Designing a minibinder against a Rubisco small subunit domain protein

The target was a ribulose bisphosphate carboxylase small subunit domain-containing protein from Chromatiales, possibly a single domain of it: MLSQIEYCLQQDCVVCIEHAATMTPRWSPWETWRKPCYYDGDIHRVYSEIDRCRDRHADHYIRLNIEGHSCHSRFSFVVHTPS

The starting design was a minibinder of 94 residues: MEEVVERLREAFADKGAEVTAEPGGYVLIESEEEGSKITPSLIRRLQDFAKKYARNLIAVQVGNNVYFSLELPFDSVERLIEIARKFFEIIDNN

The predicted pose of the binder on its target:
């Protein structure tokens, strides 16, 4: 997962962190954690924000959305699941 | 419009795909690949595919499963089948 995320971040993309109490394949009530941001490929900044989100919402699912400038595709990774 | 959607459902029934019509002249195709991950190779191929053919393409990885959502502009059923076939070739060969 880390190497896949690092690869995606190399592509000059907007990153958005989201969390939700429940998750289904087709629909979940995702709420945005802070604003979408260009982290300039700095994966450590991305993980620091994921950690902050998890500290506040450890009982939520947390996902990382990565979208390139073209806006034709988006890749999402669930990075935290509640126990 | 309903006929195009039904024809797509029949053509890709073996993929377990869900097909629906969307407002604004789009077709939504959804599928799930078990035992799969979003890899750098898949990202490159899907980005190239989506830039060329798709209004929007979403891939969501949860554990070892990837959910896909592909939104295509309406076209002839033959053209949509051709485009969707390219999409499934990419995700099936990952």
């Amino acid at each position: 997962m880390l190497s896949q995320i690092e690869y995606c971040l190399q592509q000059d993309c907007v990153v958005c962190i989201e969390h939700a109490a429940t998750m289904t394949p087709r629909w979940s009530p995702w709420e945005t954690w802070r604003k979408p941001c260009y982290y300039d490929g700095d994966i450590h900044r991305v993980y620091s924000e994921i950690d902050r989100c998890r500290d506040r919402h450890a009982d939520h699912y947390i996902r990382l959305n990565i979208e390139g400038h073209s806006c034709h595709s988006r890749f999402s990774f669930v990075v935290h699941t509640p126990s | 419009m309903e006929e195009v959607v039904e024809r797509l459902r029949e053509a890709f029934a073996d993929k377990g795909a869900e097909v629906t019509a969307e407002p604004g002249g789009y077709v939504l195709i959804e599928s799930e690949e078990e035992g799969s991950k979003i890899t750098p190779s898949l990202i490159r191929r899907l980005q190239d595919f989506a830039k060329k053919y798709a209004r929007n393409l979403i891939a969501v990885q949860v554990g070892n499963n990837v959910y896909f959502s592909l939104e295509l502009p309406f076209d002839s059923v033959e053209r949509l089948i051709e485009i969707a076939r390219k999409f499934f070739e990419i995700i099936d060969n990952n």

All structures and outcomes described here came from computation, and remain predictions untested by experiment.

The site combined a target helix, bearing Gln4, Tyr7 and Cys8, with a strand running from His72 to Val78. The binder's third strand paired with that strand through backbone hydrogen bonds from Leu57, Ala59 and Gln61. Its second helix lay across target Tyr7, Cys8, His72 and Phe75, with binder Ile38 reaching in from a nearby loop. Each candidate was made from, and compared with, the baseline, meaning the leading design at that point.

1. Binder Arg55 to Trp was predicted to be neutral. At the beginning of the third strand, the arginine had only grazed target Cys71 and His72, and the indole did no more, so its large nonpolar surface apparently went unused. Binder Tyr67 picked up a contact with target Pro25, but the starting design remained the baseline.

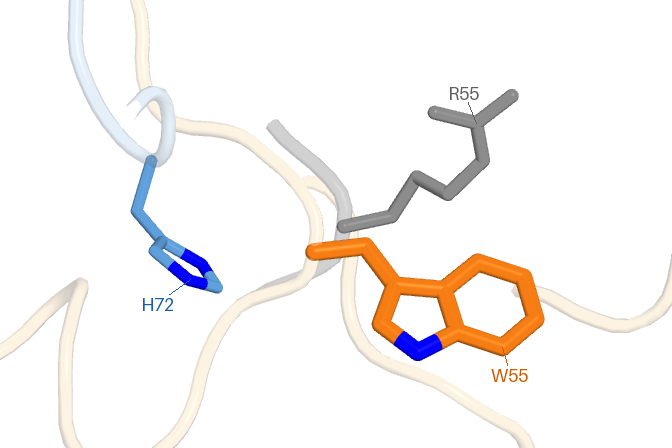
Binder Arg55 to Trp near target His72, with the old side chain in gray, the new one in orange and target residues in blue. The close-ups each come from a single predicted structure, whose polar contacts are dashed; the description keeps to bonds found in a majority of the models.

2. Changing binder Tyr67 to Met left predicted affinity essentially unchanged. Neither the ring nor the flexible thioether made a lasting contact with the target from this position on the fourth strand, which probably explains the indifference. Tyrosine stayed.

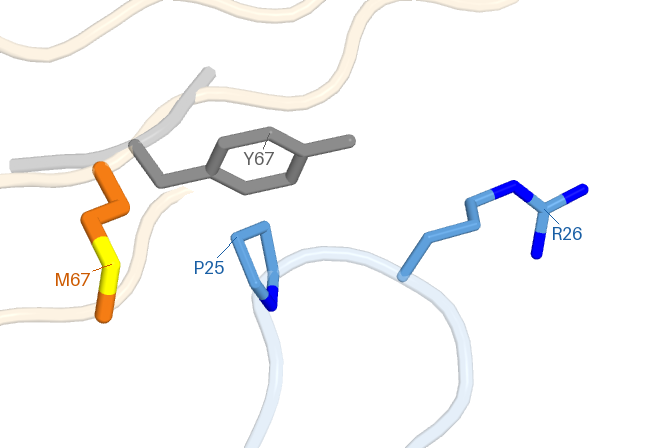
Binder Tyr67 to Met, shown with target Pro25 and Arg26.

3. The candidate combining Leu46 to Phe, Ala54 to Lys and Tyr67 to Asp ranked worse and was dropped. In the baseline, helical Leu46 rested against target Phe75, the loop backbone at Ala54 hydrogen-bonded to target His72, and Tyr67 was largely free of the target. The altered binder could not be placed reliably, leaving no new contacts to interpret. Crowding between two phenyl rings was conceivable, but any of the substitutions could have been responsible.

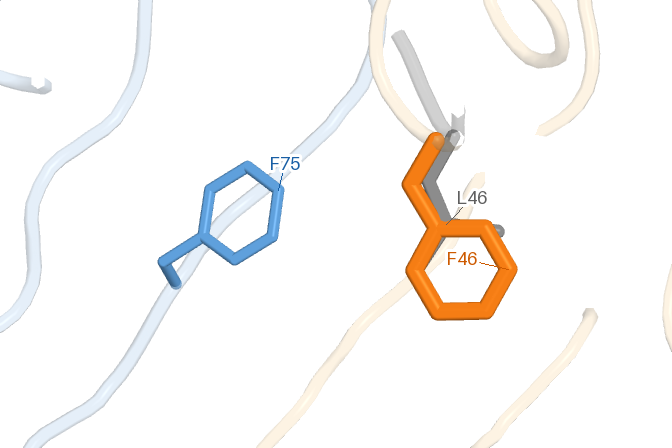
Binder Leu46 to Phe beside target Phe75.

4. Together, Tyr26 to Val, Ser31 to Val and Lys37 to Ser were predicted to be harmless, though without benefit. Binder positions 26 and 31, on the second strand, stayed clear of the target. Shortening the loop lysine removed a marginal contact with target Gln4, and binder Gln61 stopped leaning on target Phe77. Neither loss seemed to matter much, and the baseline stood.

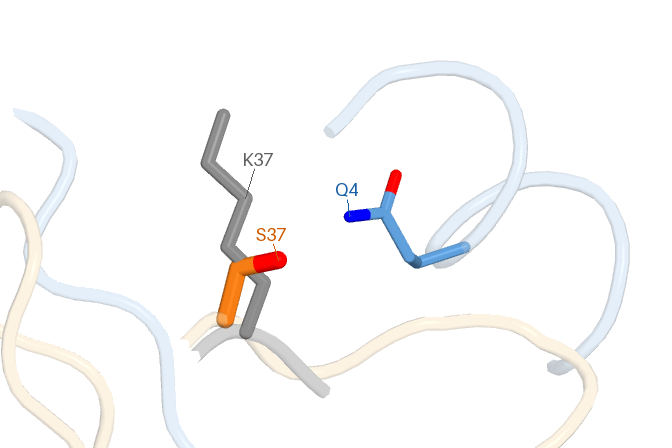
Binder Lys37 to Ser near target Gln4.

5. With Ile38 to Leu, predicted affinity rose. Both isomers lay against target Phe75 and Phe77 and made a backbone hydrogen bond to target Gln4, but binder Gln61 now also hydrogen-bonded to Gln4. Moving the branch one carbon farther from the backbone may have improved the fit against the rings and let the neighboring polar groups meet. This candidate became the baseline.

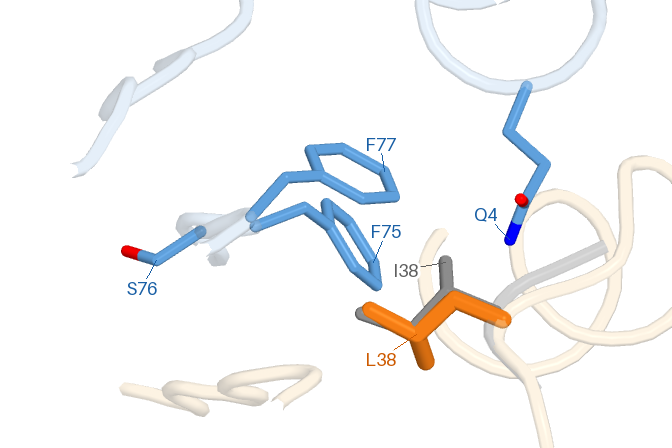
Binder Ile38 to Leu among target Gln4, Phe75 and Phe77.

6. Lys37 to Arg with Ile43 to Ser was expected to give a weaker binder. Arg37 was as peripheral to target Gln4 as the lysine had been. On the second helix, however, Ile43 had bridged target Tyr7, Cys8 and Phe75, and serine no longer reached Cys8. Binder Gln47 also lost its hydrogen bond to target Gln11. New contacts from binder Ala50 to target His72 and binder Tyr67 to target Arg26 did not compensate. A small polar residue in a hydrophobic patch was the likelier culprit, and neither change was kept.

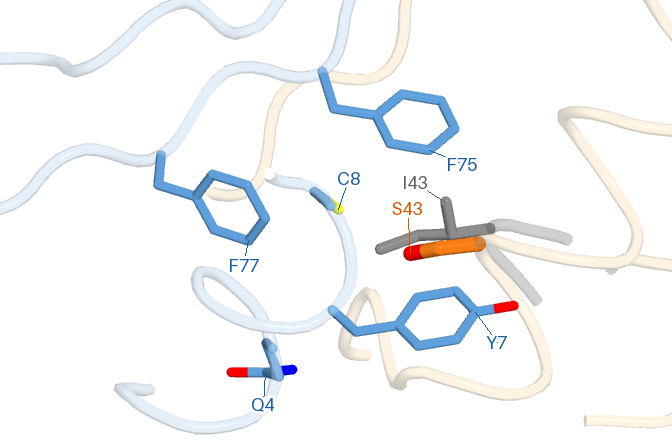
Binder Ile43 to Ser facing target Tyr7, Cys8 and Phe75.

7. The pair Leu46 to Ala and Gln47 to Arg was predicted to be beneficial. Both of these helical positions still touched target Phe75, while the arginine traded glutamine's hydrogen bond to target Gln11 for one to the backbone of Cys8. Along the same helix, binder Arg44 met target Tyr7, Lys51 met target Cys71, and the Ala50 backbone bonded to target His72. The smaller alanine may have let the helix settle while arginine supplied a long-reaching donor, but their contributions could not be separated. Both entered the baseline.

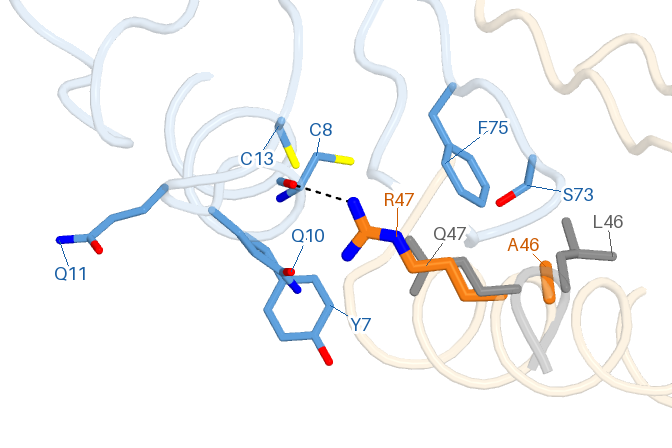
Binder Gln47 to Arg and Leu46 to Ala, with target Cys8, Gln11 and Phe75.

8. Predicted affinity fell with Leu38 to Phe and Val60 to His. Phe38 retained the loop's contacts with target Gln4, Phe75 and Phe77, and His60, on the third strand, still lay over target Ser76. Binder Ile43 gained a contact with Gln4, but Ala46 left Phe75 and the hydrogen bond from Gln61 to Gln4 disappeared. The bulkier ring at 38 may have wedged this region open, although histidine could have contributed. The baseline was retained.

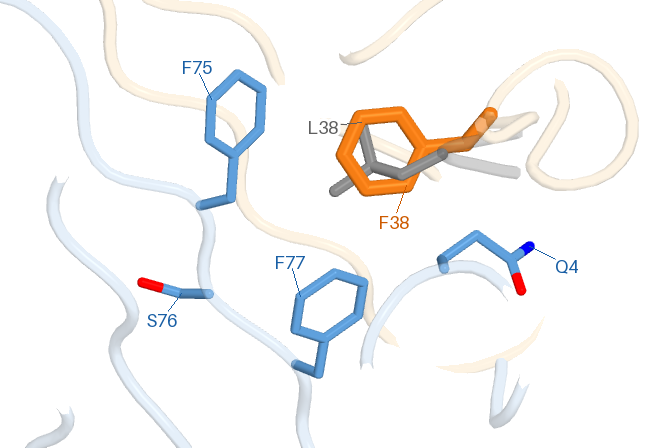
Binder Leu38 to Phe alongside target Gln4, Phe75 and Phe77.

9. A candidate carrying Tyr26 to Arg, Lys51 to Pro and Asn56 to Arg ranked better. Binder position 26 remained out of contact, and proline, late in the second helix, kept the lysine's contact with target Cys71. On the third strand, Asn56 had only brushed target His72 and Ser73, whereas Arg56 formed a salt bridge with target Glu67, despite approaching the positive charge of target Arg74. Binder Arg47 also gained a contact with target Gln11. The salt bridge was the most obvious explanation, though it was not tested alone. All three were carried forward.

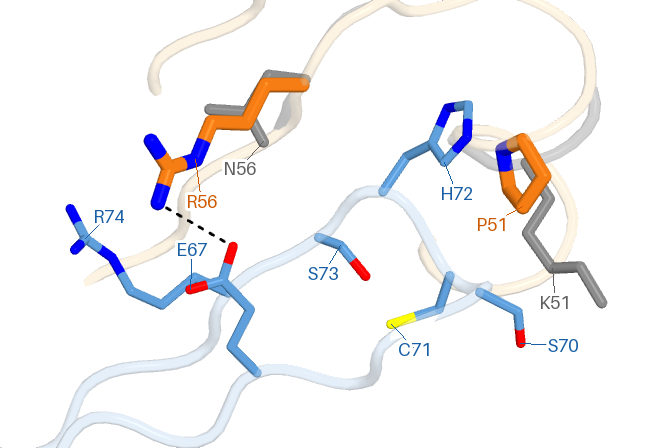
Binder Lys51 to Pro and Asn56 to Arg, with target Glu67, Cys71, His72 and Arg74.

10. Val60 to Ile plus Val62 to Ser made no appreciable difference to predicted affinity. Position 60 still covered target Ser76 and position 62 still touched target Val78. Since this strand paired through its backbone, some freedom in its side chains was plausible. Both valines remained in the baseline.

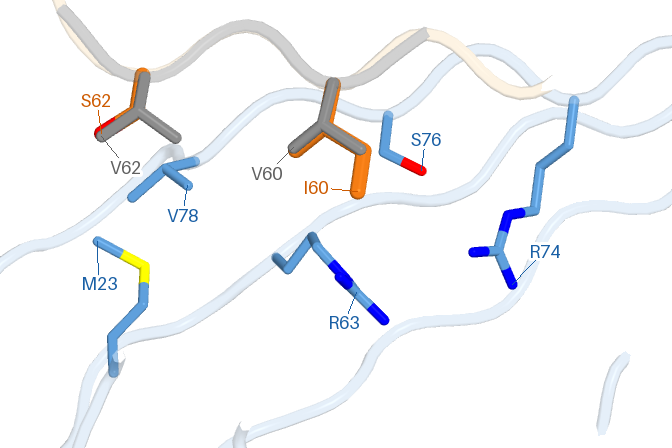
Binder Val60 to Ile and Val62 to Ser opposite target Ser76 and Val78.

11. Pro51 to Leu and Tyr67 to Ile were together predicted to be highly deleterious. Leu51 contacted target His72 in place of Cys71, and binder Arg47 lost its side-chain packing against target Cys8. Ile67, like the tyrosine, only skimmed target Pro25. That pointed toward position 51, where a branched side chain may have shifted the helix, although a cost from isoleucine could not be excluded. The candidate was discarded.

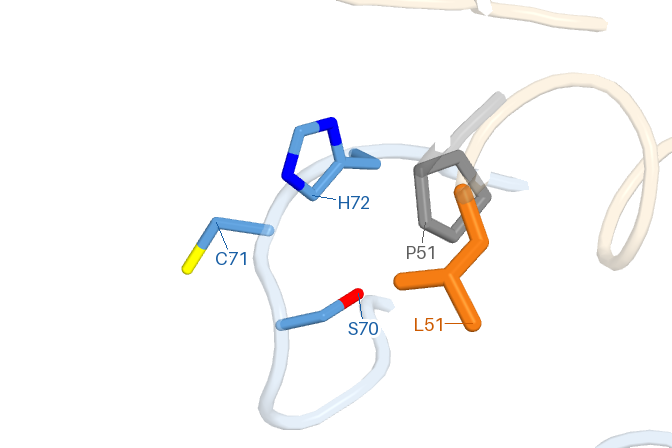
Binder Pro51 to Leu near target Cys71 and His72.

12. On its own, Arg47 to Ile was expected to make a much weaker binder. In the baseline, arginine hydrogen-bonded to the target's Cys8 backbone and lay against Cys8, Gln11, Cys71 and Phe75. Isoleucine kept only Gln11 and Phe75, and the backbone bond from binder Ala54 to target His72 was lost too. This helical position evidently needed reach and a hydrogen-bond donor, neither of which a short hydrocarbon offered. Arginine stayed.

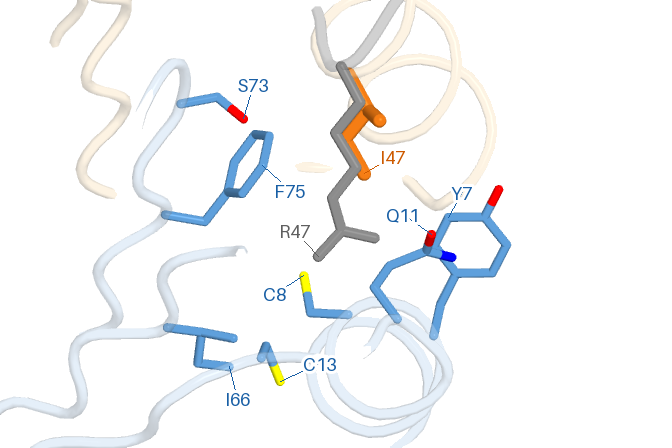
Binder Arg47 to Ile, surrounded by target Cys8, Gln11 and Phe75.

13. Combining Arg44 to Glu with Arg47 to His also ranked far worse. Position 44 stayed on the fringe of target Tyr7 with either charge. His47 kept Phe75 and hydrogen-bonded to target Ser73, but gave up Cys8, Gln11 and Cys71. Elsewhere, binder Glu30, Arg55 and Val62 gained contacts with target Arg26, His72 and Met23, respectively, to no avail. Losing arginine's span probably explained much of the drop, suggesting that a different hydrogen bond was no replacement. The baseline held.

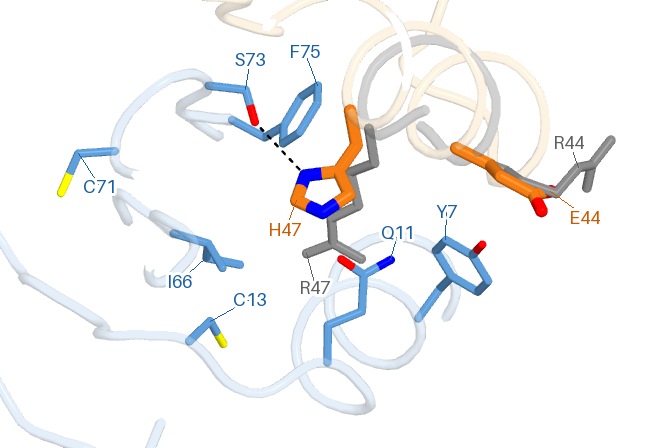
Binder Arg47 to His and Arg44 to Glu, with target Tyr7, Ser73 and Phe75.

14. Glu32 to Val with Val60 to Leu was predicted to be helpful, and became the new baseline. Position 32, on the second strand, had no persistent target contact before or after, and Leu60 lay over target Ser76 just as valine had. The contacts therefore did not explain the gain. Leucine's shape may have suited that surface, or valine may have favored the binder's own strand.

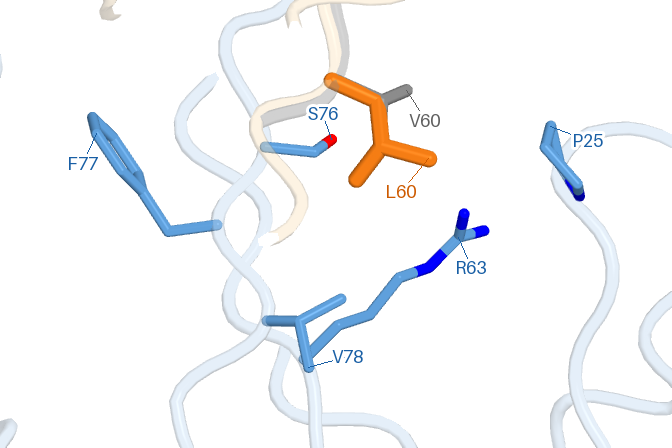
Binder Val60 to Leu over target Ser76, with Arg63 and Val78 nearby.

15. Predicted affinity fell sharply with Glu18 to Lys and Gln61 to Ser. On the binder's first strand, Glu18 had formed a salt bridge with target Arg26, and lysine put a positive charge beside that arginine. Ser61 preserved the backbone pairing with target Ser76 and Val78 and the contact with Phe77, but lost the hydrogen bond to Gln4, presumably being too short. Either change could have been costly, and neither was adopted.

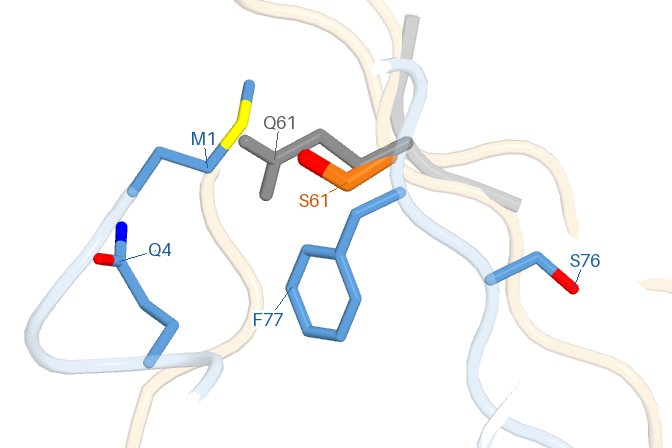
Binder Gln61 to Ser near target Gln4, Ser76 and Phe77.

16. Ile43 to Arg together with Pro51 to Leu was predicted to be very harmful. Arg43 hydrogen-bonded to the target's Gln4 backbone and still touched Cys8 and Phe75, but left Tyr7, while Leu51 again moved from target Cys71 to His72. Binder Leu38 lost its bond to Gln4 and Arg47 lost its hold on Cys8, with only a contact between binder Glu30 and target Arg26 gained elsewhere. A charge in the hydrophobic patch and a displaced helix were both plausible causes. The baseline was unchanged.

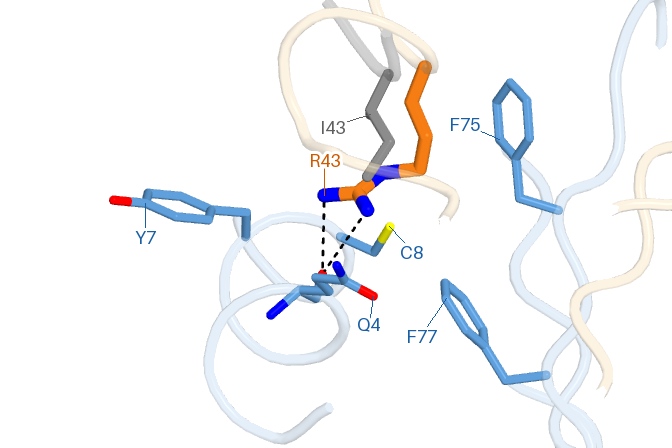
Binder Ile43 to Arg amid target Gln4, Tyr7, Cys8 and Phe75.

The best design overall was candidate 14, which ranked far better than the start and had a confidently modelled interface. It carried Tyr26 to Arg, Glu32 to Val, Ile38 to Leu, Leu46 to Ala, Gln47 to Arg, Lys51 to Pro, Asn56 to Arg and Val60 to Leu.

Its sequence was: MEEVVERLREAFADKGAEVTAEPGGRVLIESVEEGSKLTPSLIRRARDFAPKYARRLIALQVGNNVYFSLELPFDSVERLIEIARKFFEIIDNN

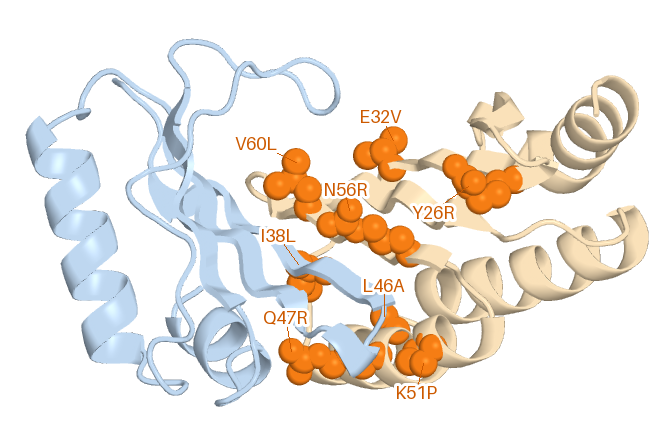
The final complex, with the target in pale blue, the binder in pale orange and side chains that differ from the start as orange spheres.

For this target, the predictions favored a binder strand paired through positions 57, 59 and 61 with target His72 to Val78, beside a nonpolar cover for target Tyr7, Cys8, Phe75 and Phe77. That cover came from aliphatic residues, notably Leu38 and Ile43, with a small alanine sufficing at 46. Around it, they favored long polar side chains: Arg47 reaching the target's Cys8 backbone, Gln61 reaching Gln4, Arg56 pairing with target Glu67 and Glu18 pairing with target Arg26. Pro51 and Leu60 belonged to improved combinations, while positions 55 and 62 looked tolerant.

The clearest single-substitution evidence supported leucine at 38 and arginine at 47, where shorter replacements should be avoided. On the less certain evidence of combined changes, the predictions also disfavored phenylalanine at 38 or 46, serine or arginine at 43, leucine at 51, and a positive charge at 18 together with a short side chain at 61.